The target is a putative Fis-like DNA-binding protein from Pseudomonadota.

Target sequence: MQSDGKLSLAVRESLDEYFTHLDGQPPHAIYDMVLGCVEKPMLEYVLNKVGGNQSKAAEMLGINRNTLRKKMAIYGLE

Starting nanobody, numbered sequentially along its chain: QVQLQESGGGLVQPGGSLRLSCAASGFTFSIPLLRWYRQAPGEEREFVAFITLISGEINYADSVKGRFTISRDNGKNTLYLQMNSLKPEDTAVYFCVAQESFLKVSWGQGTQVTVSS

All structures and binding effects described here are computed predictions rather than measurements.

Problem: The starting nanobody is the first template, the design against which a mutant is compared. What happens on mutating its CDR2 residue Leu53 to Tyr?

Solution: The mutant is less likely to bind, by the model, so the template stays. Leu53 rests against target Ile74 and Tyr75 and makes a backbone hydrogen bond to target Asp32. The mutant cannot be placed reliably on the target, so a poor fit of the larger ring is only an inference.

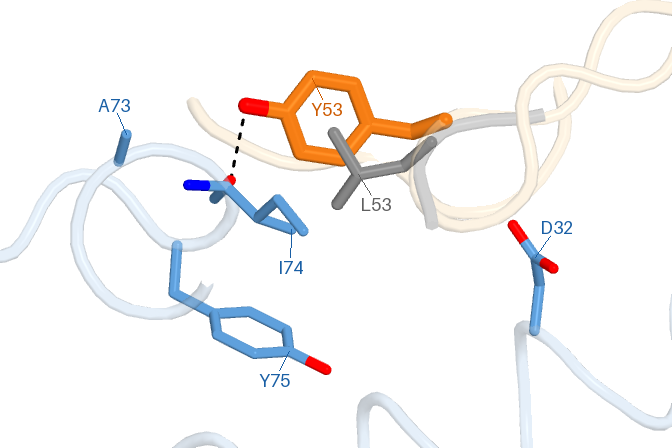
Leu53 to Tyr beside target Asp32, Ile74 and Tyr75, with the old side chain gray, the new one orange and target residues blue. These views use one predicted model apiece and draw its polar contacts as dashes; the discussion ignores those that don't recur across predictions.

Problem: What is the effect of Arg35 to Asn in CDR1?

Solution: Predicted binding is about the same, and the mutation is not kept. Arg35 only grazes target His28 in this template, and the shorter Asn makes no lasting contact, so there seems little to lose.

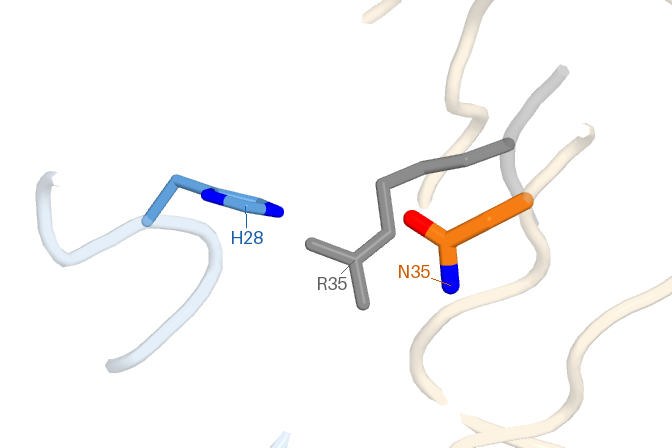
Arg35 to Asn, with target His28.

Problem: How does Ile54 to His in CDR2 fare?

Solution: The model makes binding less likely, and Ile54 stays. It lies against target Asp32, Leu35 and Tyr75, with a backbone hydrogen bond to Asp32. No dependable arrangement emerges for the mutant, but a polar ring plausibly suits this partly hydrophobic patch less well.

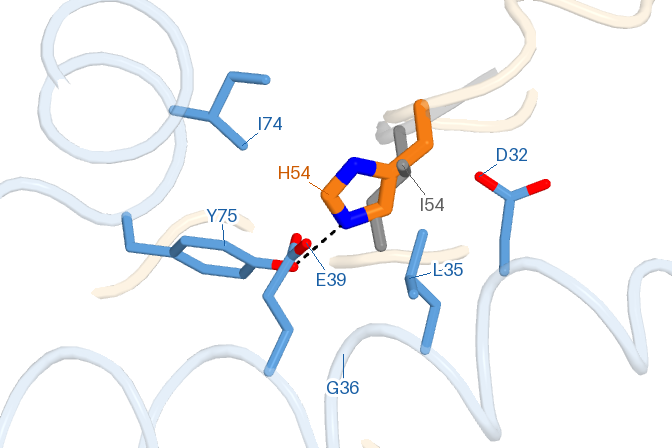
Ile54 to His, near target Asp32, Leu35 and Tyr75.

Problem: What does Ser55 to Thr in CDR2 do?

Solution: It leaves the modelled chance of binding about level, and Ser is retained. Both residues form backbone and side-chain hydrogen bonds to target Asp32. Thr, with its extra methyl group, adds packing against target Tyr31 and Asp32, and binder Ser30 gains a hydrogen bond to the backbone of target Tyr75, without evident benefit.

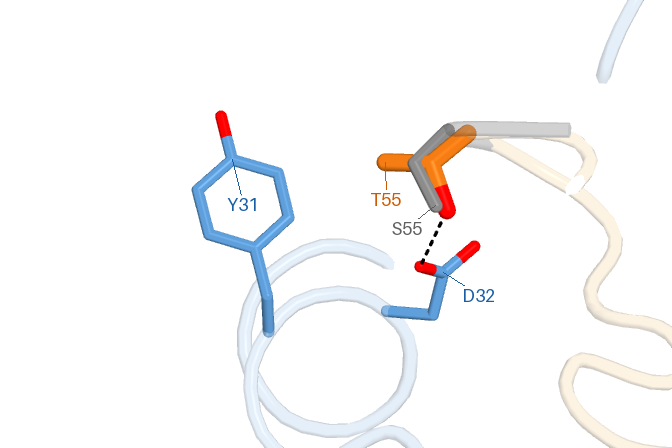
Ser55 to Thr, with target Tyr31 and Asp32.

Problem: What follows from combining Phe29 to Ser and Pro32 to Leu in CDR1 with Phe102 to Leu in CDR3?

Solution: This mutant is more likely to bind, by the model, and becomes the template. Binder position 29 remains peripheral, brushing target Lys40 instead of Tyr75. Where Pro32 met target Asp32 and Met33, Leu32 meets Met33 and Gly36. Leu102 keeps the contacts of Phe with target Ser14, Leu15, Tyr18, Met33 and Val34, but not Ile30.

Elsewhere, binder Thr52 gains a hydrogen bond to target Asp32 and binder Leu103 reaches target Tyr18, while binder Ser30 and Leu53 lose their packing against target Tyr75. Leu32 may fill the space over the target's glycine, but no single mutation can be credited.

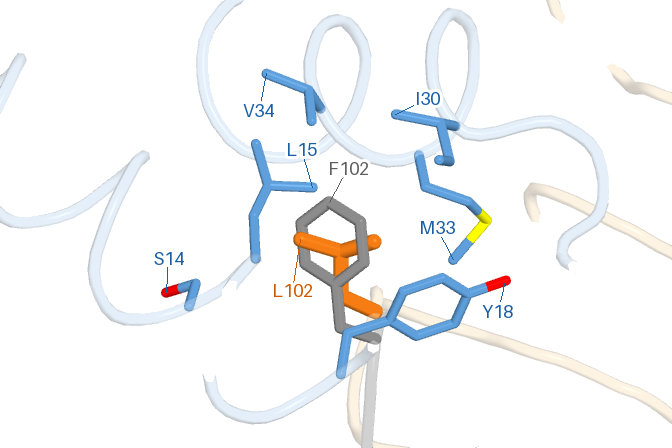
Phe102 to Leu, among target Ser14, Leu15, Tyr18, Ile30, Met33 and Val34.

Problem: How does the new template respond to Phe50 to Tyr in CDR2?

Solution: Binding becomes more likely in the model, and Tyr50 is carried forward. Either ring lies against target His28, so these contacts do not explain the gain. The added hydroxyl may suit the polar surroundings of the histidine.

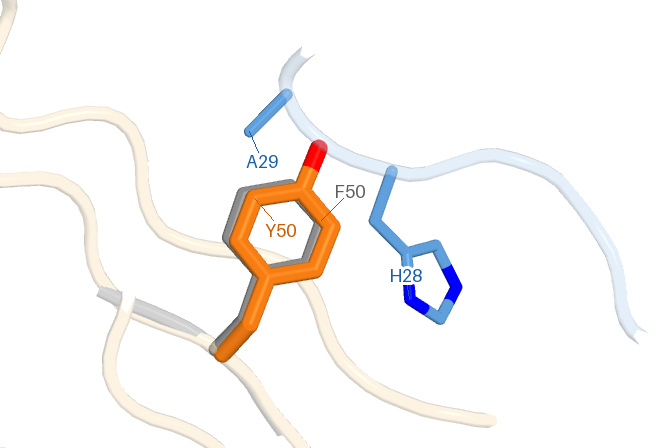
Phe50 to Tyr, with target His28 and Ala29.

Problem: What does Leu53 to Tyr in CDR2 do in this template?

Solution: The mutant is far less likely to bind, by the model, and is set aside. Leu53 sits against target Ile74, whereas Tyr only skims Ile74 and Asp32. Binder Ser30 loses its hydrogen bond to target Lys40, and binder Leu33 loses target His28 and Ala29, although binder Tyr50 picks up Ala29. The bulky ring probably disturbs the seating of CDR1 as well as its own site.

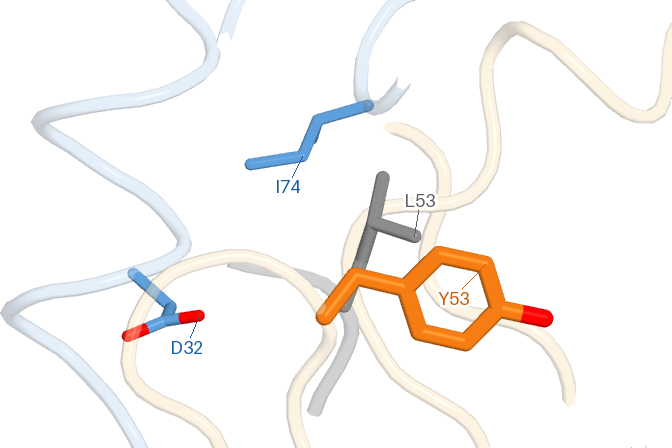
Leu53 to Tyr, with target Asp32 and Ile74.

Problem: And Ser55 to Thr in CDR2, on the present template?

Solution: Again the model finds binding about as likely, so Ser55 remains. Thr preserves the hydrogen bonds to target Asp32 and adds packing against it and Tyr31. The shared bonds appear to matter more than the extra contact.

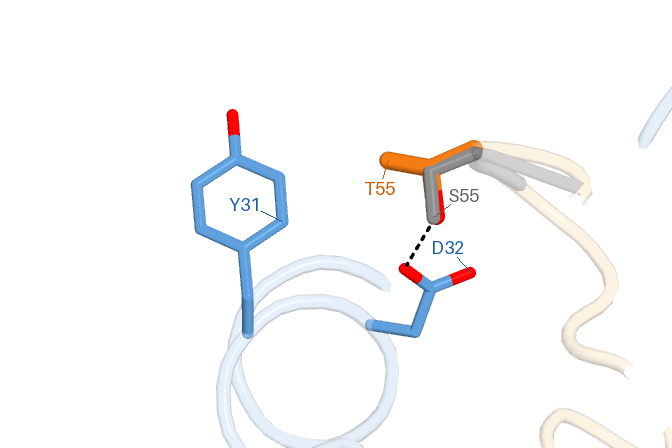
Ser55 to Thr, beside target Tyr31 and Asp32.

Problem: What comes of Leu33 to Val in CDR1?

Solution: By the model, the mutant is less likely to bind, and Leu33 stays. Leu spans target His28, Ala29 and Met33, but the shorter Val misses His28. A hydrogen bond that binder Arg35 makes to His28 in this template also disappears. A backbone hydrogen bond gained between binder Leu53 and target Asp32 apparently does not compensate.

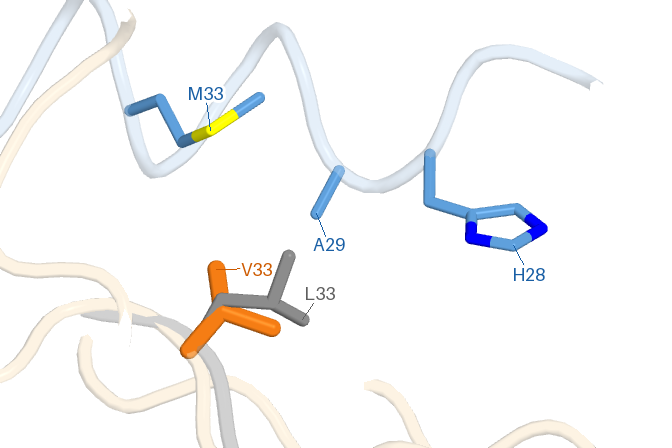
Leu33 to Val, with target His28, Ala29 and Met33.

Problem: How does Ser101 to Thr in CDR3 compare with the template?

Solution: The predicted likelihood of binding hardly moves, and the template stands. Ser101 lightly brushes target Met33 and Cys37, while Thr settles against Cys37. Binder Leu103 gains contact with target Ser14, but binder Ile54 loses its backbone hydrogen bond to target Asp32, so the changes may cancel.

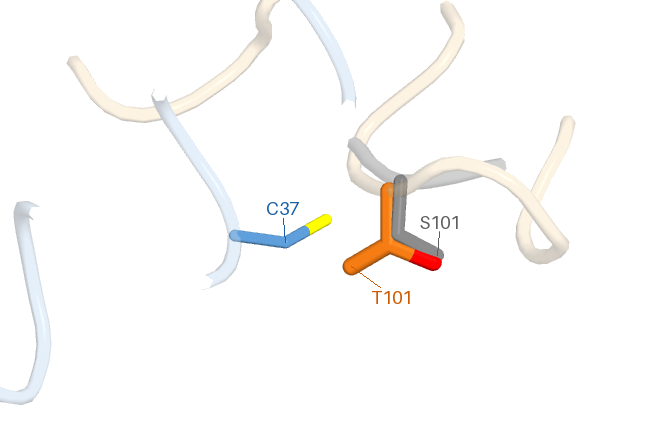
Ser101 to Thr, with target Cys37.

Problem: What is the effect of Leu33 to Ile in CDR1?

Solution: Binding is less likely, according to the model, so Leu is kept. Like Val, Ile holds target Ala29 and Met33 but loses His28, while binder Leu53 gains the backbone hydrogen bond to target Asp32. This time the bond from binder Arg35 is not lost. Since Ile and Leu are the same size, shape seems to matter: side chains that branch next to the backbone fail to reach His28.

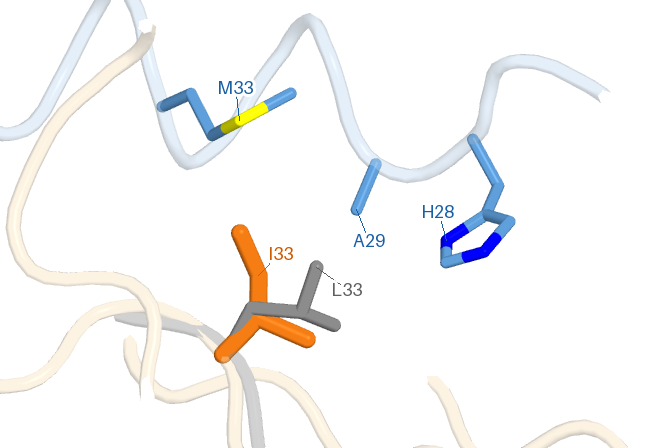
Leu33 to Ile, with target His28, Ala29 and Met33.

Problem: What happens when Ser29 to Phe in CDR1 accompanies Tyr50 to Phe and Ser55 to Thr in CDR2?

Solution: The model rates the combination less likely to bind, and none of it is kept. Binder position 29 still grazes target Lys40, Phe50 still meets target His28, and Thr55 keeps its bonds to target Asp32 while adding the packing seen before. However, binder Leu33 loses target Met33, and binder Arg35 loses its hydrogen bond to His28. The earlier single mutants point to removal of the Tyr50 hydroxyl rather than to Thr55, though Phe29 may contribute.

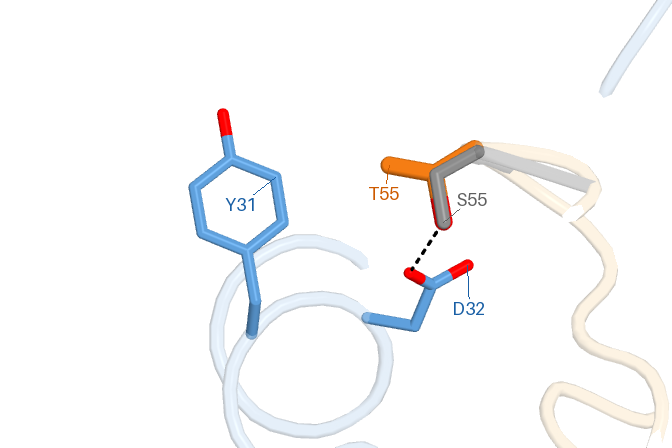
Ser55 to Thr, one of the combined mutations, with target Tyr31 and Asp32.

Problem: What does Lys104 to Pro in CDR3 do?

Solution: It makes the nanobody more likely to bind, by the model, and joins the template. Neither residue has a persistent contact with the target, but neighbouring binder Leu103 gains packing against target His21. Proline restricts the backbone and may hold the loop in a shape that presents Leu103 better.

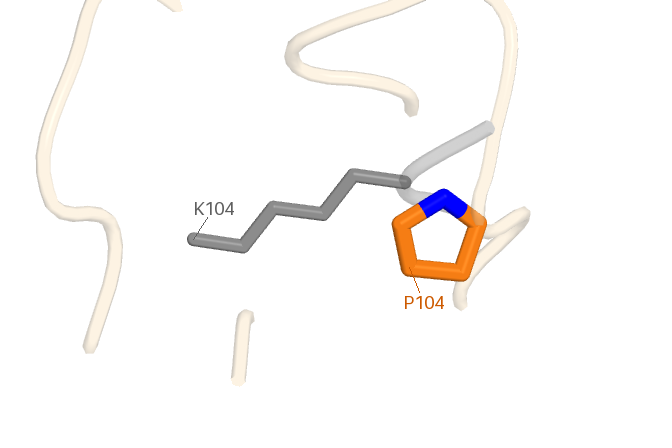
Lys104 to Pro, with no target residue close enough to be drawn.

Problem: How does Leu102 to Ser in CDR3 fare?

Solution: Modelled binding becomes far less likely, and Leu102 is retained. It nestles among target Ser14, Leu15, Tyr18, Met33 and Val34. The mutant has no trustworthy placement, and a small polar side chain presumably cannot fill this largely hydrophobic site.

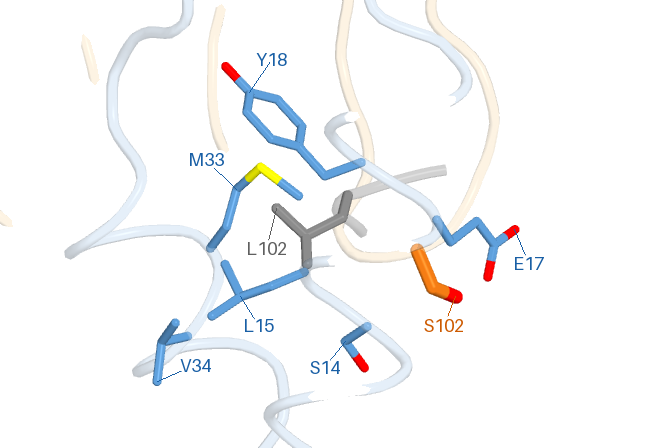
Leu102 to Ser, among target Ser14, Leu15, Tyr18, Met33 and Val34.

Problem: What follows from Leu32 to Arg in CDR1?

Solution: The mutant is far less likely to bind in the model, so the template is unchanged. Leu32 covers target Met33 and Gly36, whereas with Arg the arrangement of the complex is uncertain. A long, charged side chain probably suits this nonpolar spot poorly, and nearby target Lys40 may repel it.

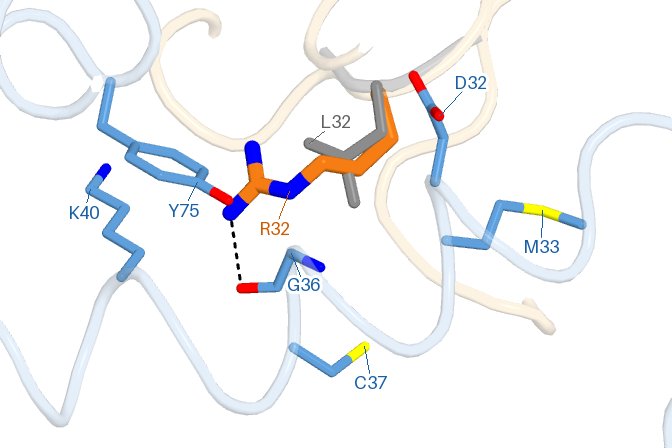
Leu32 to Arg, near target Asp32, Met33, Gly36 and Lys40.

Problem: What is the effect of Tyr50 to Ala in CDR2?

Solution: By the model, binding is less likely, and Tyr50 stays. Ala scarcely reaches target His28, against which the ring rested, and binder Arg35 loses its hydrogen bond to that histidine. That bond also vanishes in the combination containing Phe50, suggesting that Tyr both packs against His28 and helps organize its neighbours.

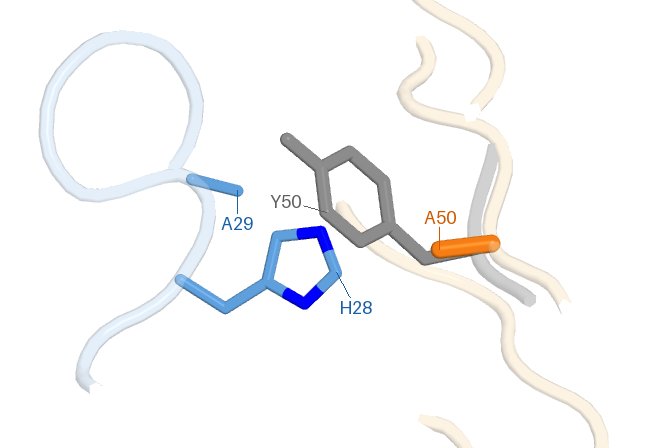
Tyr50 to Ala, with target His28 and Ala29.

The best design carries Phe29 to Ser, Pro32 to Leu, Phe50 to Tyr, Phe102 to Leu and Lys104 to Pro. By the model, it is far more likely to bind than the starting nanobody, and its interface is predicted with confidence.

Its sequence is: QVQLQESGGGLVQPGGSLRLSCAASGFTSSILLLRWYRQAPGEEREFVAYITLISGEINYADSVKGRFTISRDNGKNTLYLQMNSLKPEDTAVYFCVAQESLLPVSWGQGTQVTVSS

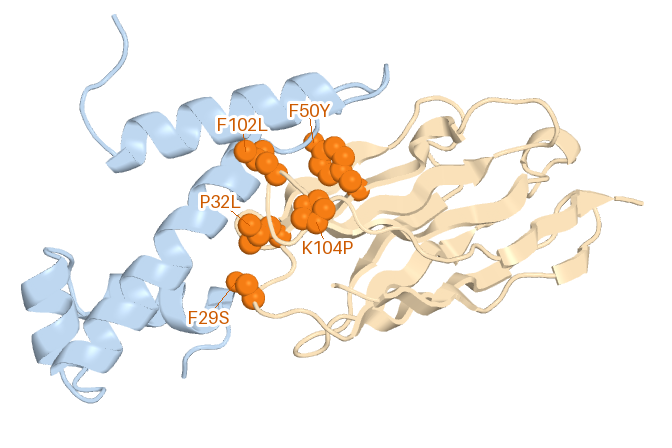
The whole final complex, with the target pale blue, the binder pale orange and side chains that differ from the start as orange spheres.

Against this target, the predictions favor well-fitted aliphatic side chains on the binder: Leu102 in the site around target Leu15, Tyr18 and Val34, Leu32 over target Met33 and Gly36, Leu53 against target Ile74, and Ile54 against target Leu35 and Tyr75. They also favor Pro104, which may steady binder Leu103 against target Glu17, Tyr18 and His21.

Around target His28, the preferred binder residues are Tyr50 and Leu33, accompanied by a hydrogen bond from Arg35. Target Asp32 takes hydrogen bonds from small hydroxyl side chains, binder Thr52 and either Ser or Thr at position 55.

On the binder, the predictions advise against Ser at 102, Arg at 32, Tyr at 53, His at 54, Val or Ile at 33, and removing the hydroxyl or ring at 50. Extra packing from Thr at 55 or 101 brings no predicted gain.